# A minibinder against an arginine-rich surface of a Cohnella LRR protein

An arginine at the end of an exposed strand stood out on this site, ringed in the starting complex by acidic side chains from a 90-residue helical minibinder. It belonged to the target, a leucine rich repeat (LRR) protein from Cohnella, of which the sequence here may be a single domain.

Target sequence: MLIRKKPVAKRVGTKAVNPFLELFAGTNFTGTSRRLRGSLGIRNLTSVGLNNTIESLRFTTAAGLTGTVVLFEGTGYSGDFVKFNPTASIPDLSVLNFDNQASSLVVSSLALSDAEIATIQESGTDLAEVLRKIRAARARRGGRRGR

Starting binder: MSKFKKLAKEMAKNPKIMEEIAKDEKLLDEFLAYIDSKKGAKEFVKAIKKALKEPSDMSEEDMLWNVLSAGFDPEVADELVDKVLERANQ

The two are predicted to dock like this:
Amino acid sequence: MLIRKKPVAKRVGTKAVNPFLELFAGTNFTGTSRRLRGSLGIRNLTSVGLNNTIESLRFTTAAGLTGTVVLFEGTGYSGDFVKFNPTASIPDLSVLNFDNQASSLVVSSLALSDAEIATIQESGTDLAEVLRKIRAARARRGGRRGR
Amino acid sequence: MSKFKKLAKEMAKNPKIMEEIAKDEKLLDEFLAYIDSKKGAKEFVKAIKKALKEPSDMSEEDMLWNVLSAGFDPEVADELVDKVLERANQ
């Protein structure tokens, strides 16, 4: 039978579970919550029951790994945004004027720059394709000699 | 039984559904039996994908995990995702 009991010993890594994001409807990590794992996008937070009601969040990765969470004002990764790198513990998004404003979000295992986020916004469609292009551009930068 | 087919469609929008299933010993046993069956696993995966495909960019595995983790510890959700996908593909 499937086991619900808590493990006695902590497991070594839940593998490719990075990044890890907790979203809360109330401040100070209260109210209805949603846990999200992995690199992902949600183009319409209202359609998945998050109703522009996000007031606090926690964002983590495994030690030594990068990541970015981006909250966007508009659907489809549009409009104004705020971003956080791990480890972030934001008890009150209103201090950033972003409480109850998010309509879409992206979670990435990359430490995304604002320019890279703008590229995601300009694409507006296939997040996997845009992230692939970002990774390819980073690889070329590693081999490129500056002028 | 068939109540879980209807509930699966709403689970993506309402994490409280999975929370309530996980809290109620009888509902939990029924849900686990549902997703352990080939038919139930296929229905569950199909319903979750249908609910999340348009509004999100994420893998099928992460879609399932993100729904299940509302009621189960992360490690248990990992195991359930693996079993559900295995059953759905039999």

All structures and outcomes described here were computed, and none was measured in an experiment.

That arginine, the target's Arg37, formed salt bridges with the binder's Glu61, Asp62 and Asp78. The binder's fifth helix lay along the same strand, resting Trp65 against the target's Phe20, Arg35, Leu36 and Arg37, while the preceding binder loop followed the target from Leu40 to Ser47. Each variant was made from the best binder up to that point, called the parent sequence.

## The central strand and its neighbouring loop

The first variant carried Ser56Glu/Glu75Tyr, and its predicted affinity worsened. In the binder loop, Ser56 had touched the target's Ile42 and hydrogen-bonded through its backbone to Arg43, whereas Glu56 lay against Gly41. Tyr75, in the sixth helix, reached the target's Arg11 and Val12, but the binder shifted and its Pro55 and Asp57 lost backbone bonds. Disturbed loop pairing may explain the decline, though either mutation could have caused it.

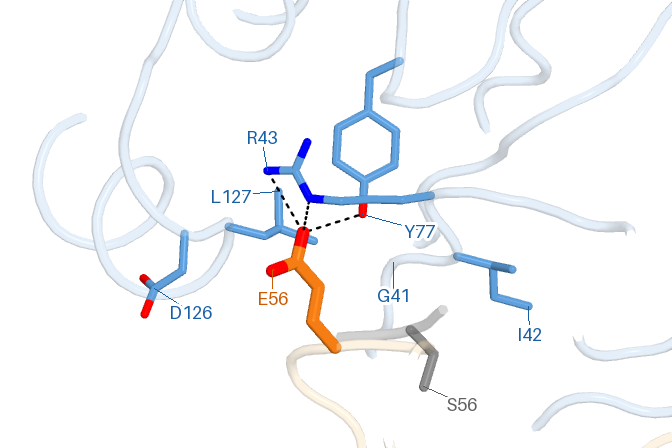
Ser56Glu near target Gly41, Ile42 and Arg43, with the old side chain in gray, the new one in orange and target residues in blue. These views use one predicted model apiece and draw its polar contacts as dashes; the text goes by what most predictions agree on, which may be fewer bonds.

Predicted affinity after Lys13Pro/Asn66Ala was sharply reduced. Lys13, in the first helix, had only grazed the target, while Asn66, in the fifth, had rested on target Leu36 and hydrogen-bonded to the backbone of Arg37. The variant could not be placed reliably, so a proline-distorted helix and the loss of the asparagine's contacts were both possible causes.

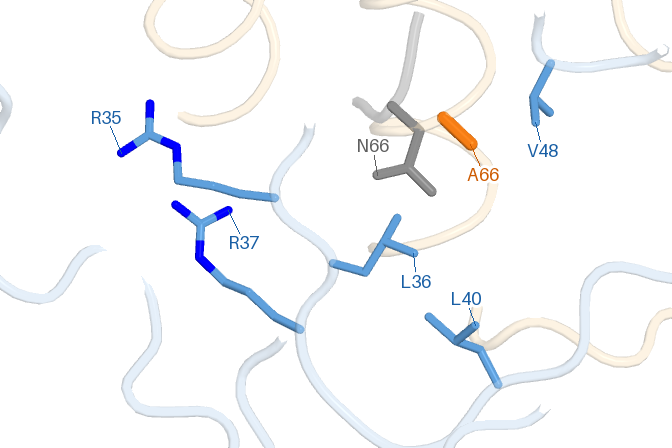
Asn66Ala beside target Arg35, Leu36 and Arg37.

Relative to the parent sequence, Asn66Phe alone made the modelled interaction far weaker. Again no dependable binding arrangement emerged. Phenylalanine cannot supply the asparagine's side-chain hydrogen bond, and its ring may have been hard to accommodate in this sequence.

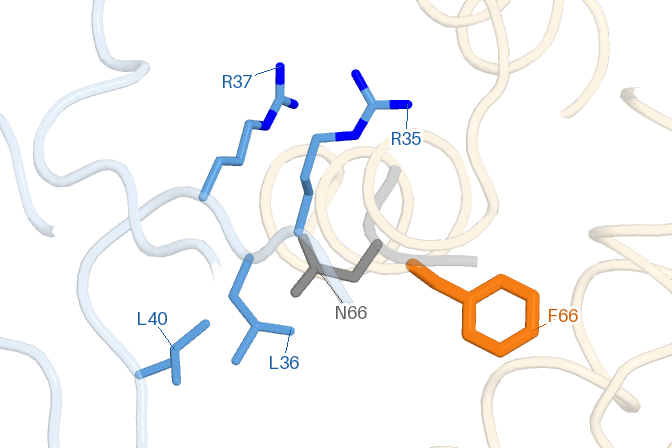
Asn66Phe laid onto the earlier design's pose, near target Leu36, Arg37 and Leu40.

Pro55Asp appeared favorable to predicted binding. Like the proline, this loop aspartate paired its backbone with target Arg43 and touched Ser47, but it leaned against Asn44 where there had been a backbone bond. Elsewhere, the binder's Lys13 and Asn66 gained backbone hydrogen bonds to the target's Ser47 and Arg34, respectively. Asp55 formed no salt bridge, so a subtle resettling of the binder may have been responsible. This variant became the parent sequence.

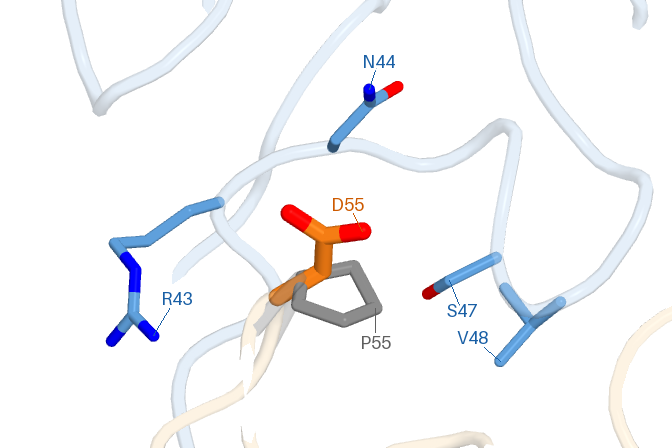
Pro55Asp beside target Arg43, Asn44 and Ser47.

Asn66Phe was then tried with Asp55 in place, and computed affinity worsened greatly. Asn66 had engaged the target's Arg34, Leu36 and Arg37, but the phenylalanine found no lasting partner and the binder sat in a different position. Asp55 was evidently not enough to accommodate the ring.

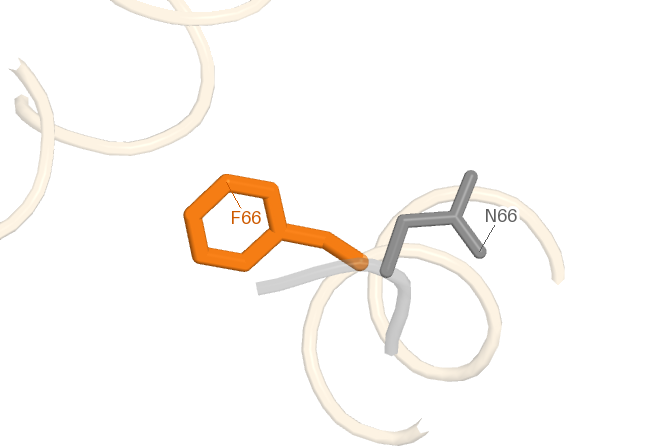
Asn66Phe with the old binder laid onto the new pose and no target residue near enough to draw.

Predicted affinity after Asn66Phe/Ala70Pro improved. Phe66 now settled against the target's Arg34, Leu36 and Val48, where aliphatic side chains and an arginine's long stem offer a suitable surface for a ring. Pro70, in the loop after the fifth helix, only brushed target Arg34 and Arg35; alanine had made no persistent contact. The binder's Met11, Pro15 and Asp29 gained contacts with target Arg34, Thr32 and Arg4, respectively, while its Lys13 and Ser69 lost hydrogen bonds.

Only Pro70 separated this variant from the previous one, so it changed how Phe66 was tolerated, perhaps by shaping the helix exit. Its effect without Phe66 was not isolated. Both mutations joined Asp55 in the parent sequence.

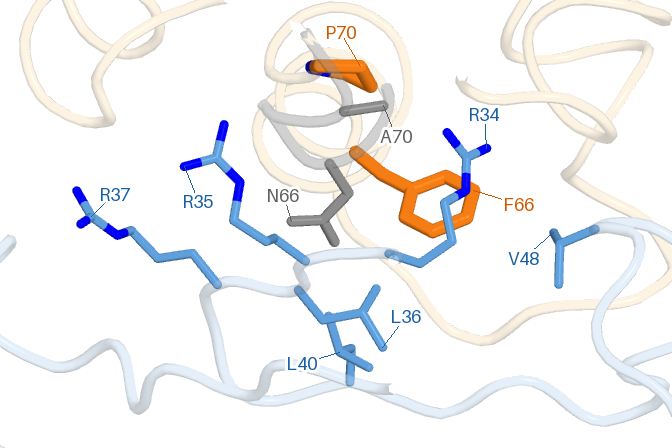
Asn66Phe/Ala70Pro with target Arg34, Arg35, Leu36 and Val48.

Compared with this parent sequence, Met58Arg/Phe66His made the predicted interaction much weaker. Arg58 still lay on the target's Leu40 and Ile42, and His66 kept the phenylalanine's partners while adding a backbone bond to target Arg34. Both put polar groups against nonpolar surface, a plausible cost even when the partners stay the same. The binder's Asp29 also lost its salt bridge, and Asp55 a backbone bond to target Asn44 that it had made in the parent sequence.

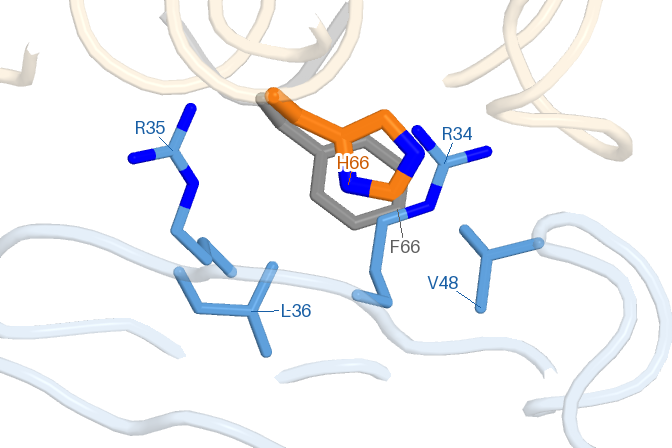
Phe66His among target Arg34, Leu36 and Val48.

## The target's N-terminal stretch and the binder's loops

Asp73Val/Asp78Pro seemed unfavorable to modelled binding. Asp73, in a binder loop, had skimmed the target's Pro7 and Ala9, and valine lost that touch. In the sixth helix, Pro78 stayed against target Lys15 but could not replace the aspartate's salt bridge to Arg37, and it may have strained the helix. Salt bridges from the binder's Asp29 and Glu61 disappeared too.

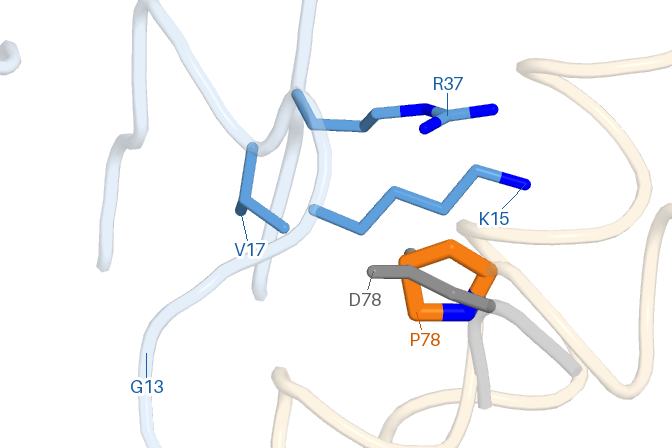
Asp78Pro near target Lys15 and Arg37.

Next came Gly71Glu, and predicted affinity worsened. The loop glycine had lain just within reach of the target's Lys6 and Arg35, yet glutamate engaged neither, and the binder's Asp29 lost its salt bridge. The contacts explained little; the turn may have needed a backbone shape that glycine adopts more easily.

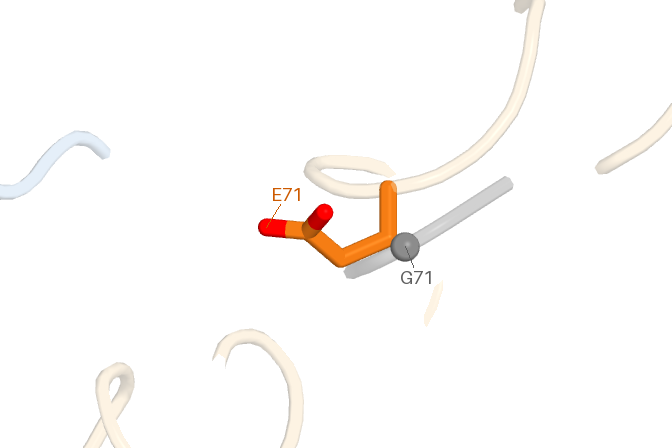
Gly71Glu, with no target residue near enough to draw.

Computed affinity after Leu32Glu was essentially unchanged. This third-helix position traded packing against target Ile3 for a hydrogen bond to that residue's backbone, while the binder's Met11 lost its bond to target Arg34. Either chemistry seemed acceptable here, and the parent sequence kept leucine.

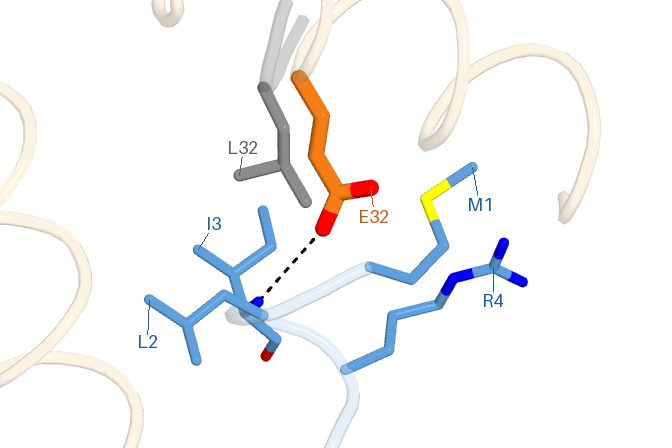
Leu32Glu beside target Ile3 and Arg4.

Relative to the parent sequence, Met58Val/Pro70Trp made the predicted interaction far weaker. No trustworthy placement was found, leaving the new contacts unknown. Valine may have been too short to cover the target's Leu40 and Ile42 as methionine had, or removing Pro70 may have undone the accommodation of the binder's Phe66.

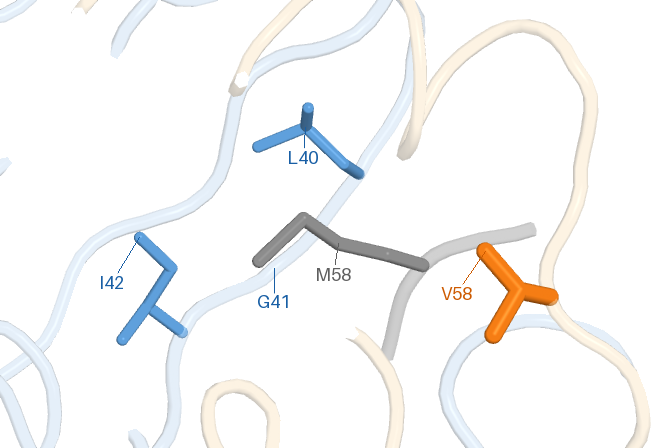
Met58Val laid onto the earlier design's pose, beside target Leu40, Gly41 and Ile42.

Asp55Pro/Asp73Ser appeared inconsequential for predicted binding. The restored proline kept the backbone pairing with target Arg43 and Asn44, Ser73 had no stable partner, and the binder's Asp29 lost its salt bridge. The earlier advantage of Asp55 may therefore have depended on the surrounding sequence, although the serine could have masked a cost.

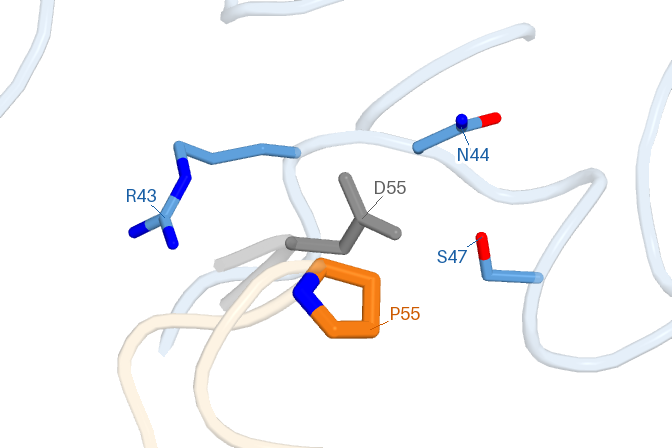
Asp55Pro with target Arg43, Asn44 and Ser47.

With Asp73Tyr/Glu75Gln, modelled affinity was maintained. Position 73 exchanged faint contacts with target Pro7 and Ala9 for an equally faint one with Lys5. Position 75 left target Arg11 and only grazed Lys10, suggesting that this edge contributed little.

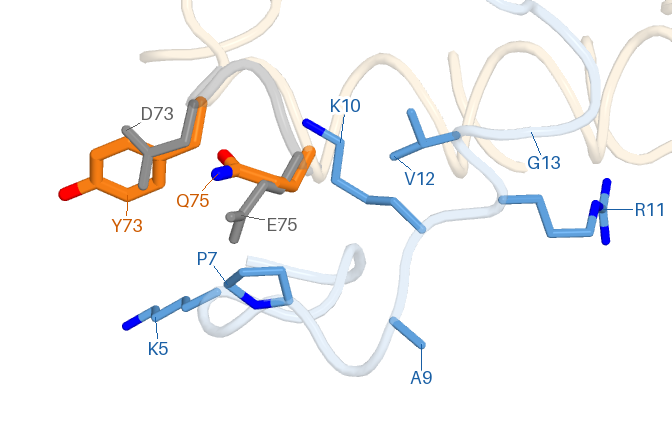
Asp73Tyr/Glu75Gln near target Lys5, Pro7, Lys10 and Arg11.

Predicted affinity after Asp57Glu/Leu80Ile stayed about level. The longer loop acid preserved the backbone pairing with target Gly41, the salt bridge to Arg43 and the hydrogen bond to Tyr77. It also bonded to the backbone of target Leu127, but approached the like-charged Asp126. In the binder, Ile80 of the sixth helix nearly lost touch with target Ile3, and Asp55 lost its backbone bond to target Asn44. Gains and losses may have cancelled.

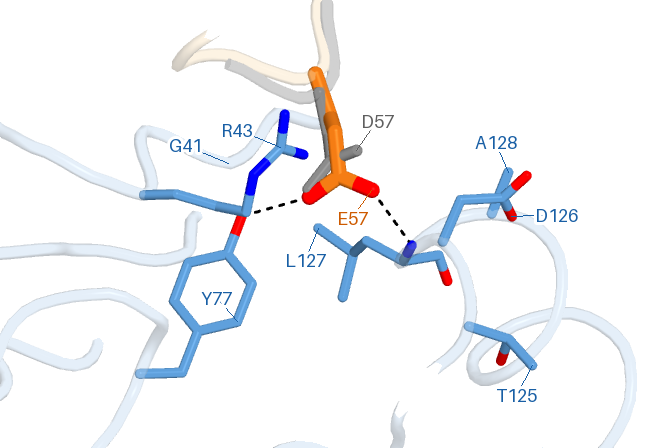
Asp57Glu among target Arg43, Tyr77, Asp126 and Leu127.

Against the parent sequence, Asp73Val alone made the computed interaction neither stronger nor weaker. The light contacts with target Pro7 and Ala9 vanished, as did the salt bridge from binder Asp29. This pointed to Asp78Pro as the likely source of the decline in Asp73Val/Asp78Pro.

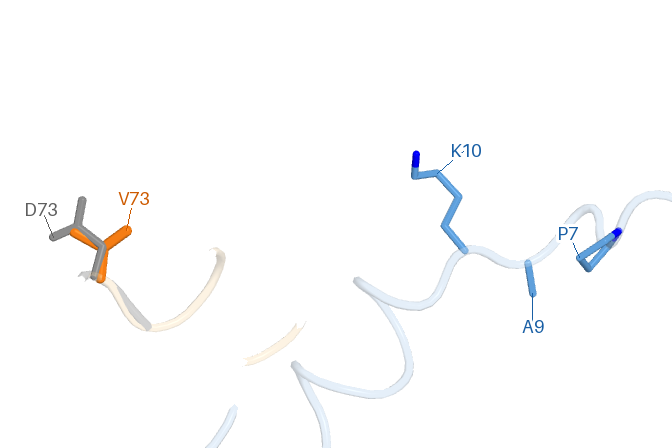
Asp73Val near target Pro7, Ala9 and Lys10.

## The nonpolar patch and the surrounding charges

Glu61Asp/Phe66Leu seemed to matter little for predicted binding. In the fifth helix, the shorter acid switched its salt bridge from target Lys15 to Arg37, and leucine covered the same Arg34, Leu36 and Val48 patch as phenylalanine. The binder's Leu52 also reached target Ser47. Nonpolar bulk at position 66 apparently sufficed without an aromatic ring, at least alongside Asp61.

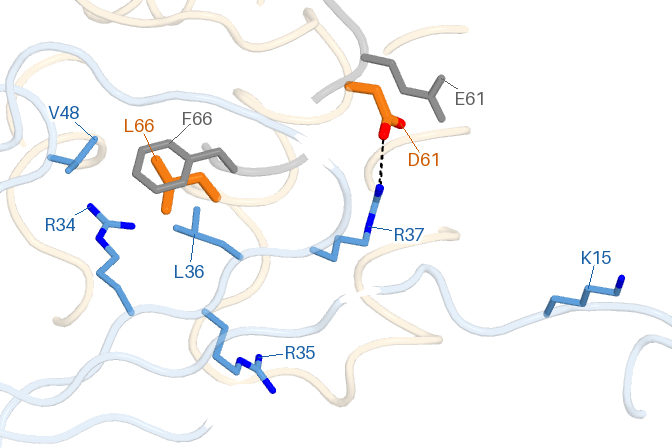
Glu61Asp/Phe66Leu with target Lys15, Leu36, Arg37 and Val48.

Phe66Asn/Ser69Asp followed, and predicted affinity worsened severely. Asn66 hydrogen-bonded to target Arg34 but no longer covered Leu36 or Val48. Asp69, at the end of the same helix, made a salt bridge to target Arg35 in place of the serine's backbone bond. The binder's Trp65 slipped off target Leu36, and its Met11 and Pro15 also lost contacts. Lost packing plausibly outweighed the new charge pair, though the mutations were not tested separately.

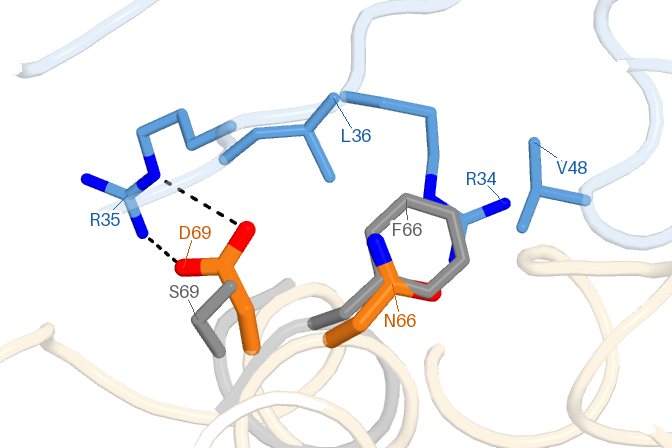
Phe66Asn/Ser69Asp beside target Arg34, Arg35, Leu36 and Val48.

Modelled affinity after Asp57Ile was about the same. Isoleucine gave up the polar links to target Arg43 and Tyr77 but kept the backbone pairing with Gly41 and the packing against Leu127. Among several rearrangements, the binder's Asp55 lost its backbone bond to target Asn44 and took over the salt bridge to Arg43, which may have compensated.

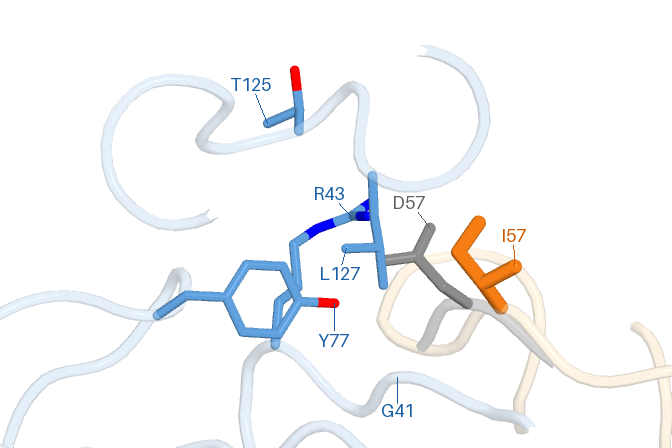
Asp57Ile among target Gly41, Arg43, Tyr77 and Leu127.

Relative to the parent sequence, Asp29Ser/Glu75Leu left the predicted interaction about as strong. The third helix lost Asp29's salt bridge to target Arg4, the sixth lost Glu75's contact with target Arg11, and neither replacement found a regular partner. Both interactions seemed dispensable.

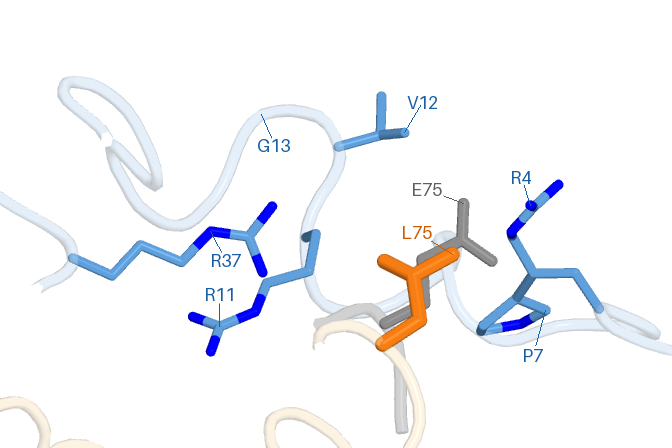
Glu75Leu near target Arg11, Val12 and Gly13.

## The interface as a whole

The best design carried Pro55Asp/Asn66Phe/Ala70Pro. Its interface was modelled with confidence, and its predicted binding was far better than that of the starting binder.

Final binder: MSKFKKLAKEMAKNPKIMEEIAKDEKLLDEFLAYIDSKKGAKEFVKAIKKALKEDSDMSEEDMLWFVLSPGFDPEVADELVDKVLERANQ

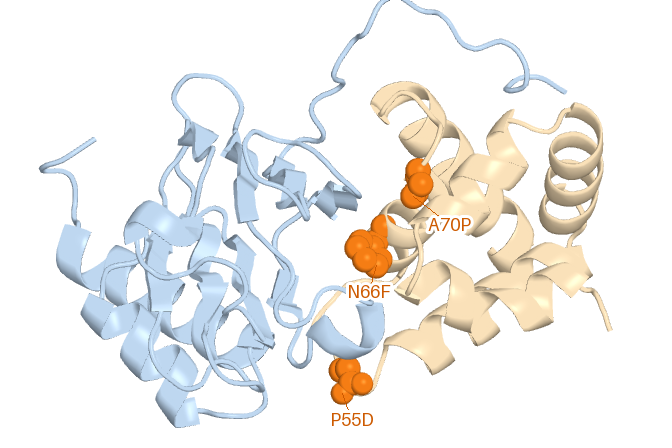
The final complex, with the target in pale blue, the binder in pale orange and the Pro55Asp/Asn66Phe/Ala70Pro side chains as orange spheres.

For all the target's positive charge, the predictions favored a nonpolar centre on the binder: Trp65 over target Phe20 and the central strand, Met58 on target Leu40 and Ile42, and phenylalanine, or probably leucine, at position 66 against target Leu36 and Val48. Trp65 was never mutated, so its role was inferred from contacts alone. Phe66 was favored only together with Pro70, and glycine was preferred to glutamate at position 71.

Around that centre, the predictions favored a binder loop whose backbone at positions 55 and 57 paired with target Arg43 and Gly41, with some freedom in the side chains. They also favored keeping acids at binder positions 61 and 78, facing target Lys15 and Arg37. Binder positions 29, 32, 73 and 80 tolerated the substitutions tried, and 75 accepted glutamine or leucine. The changes to avoid, judged mostly from paired mutations, were polar replacements in the finished nonpolar centre, prolines within helices, and anything that pulled the loop backbone away from its partners on the target.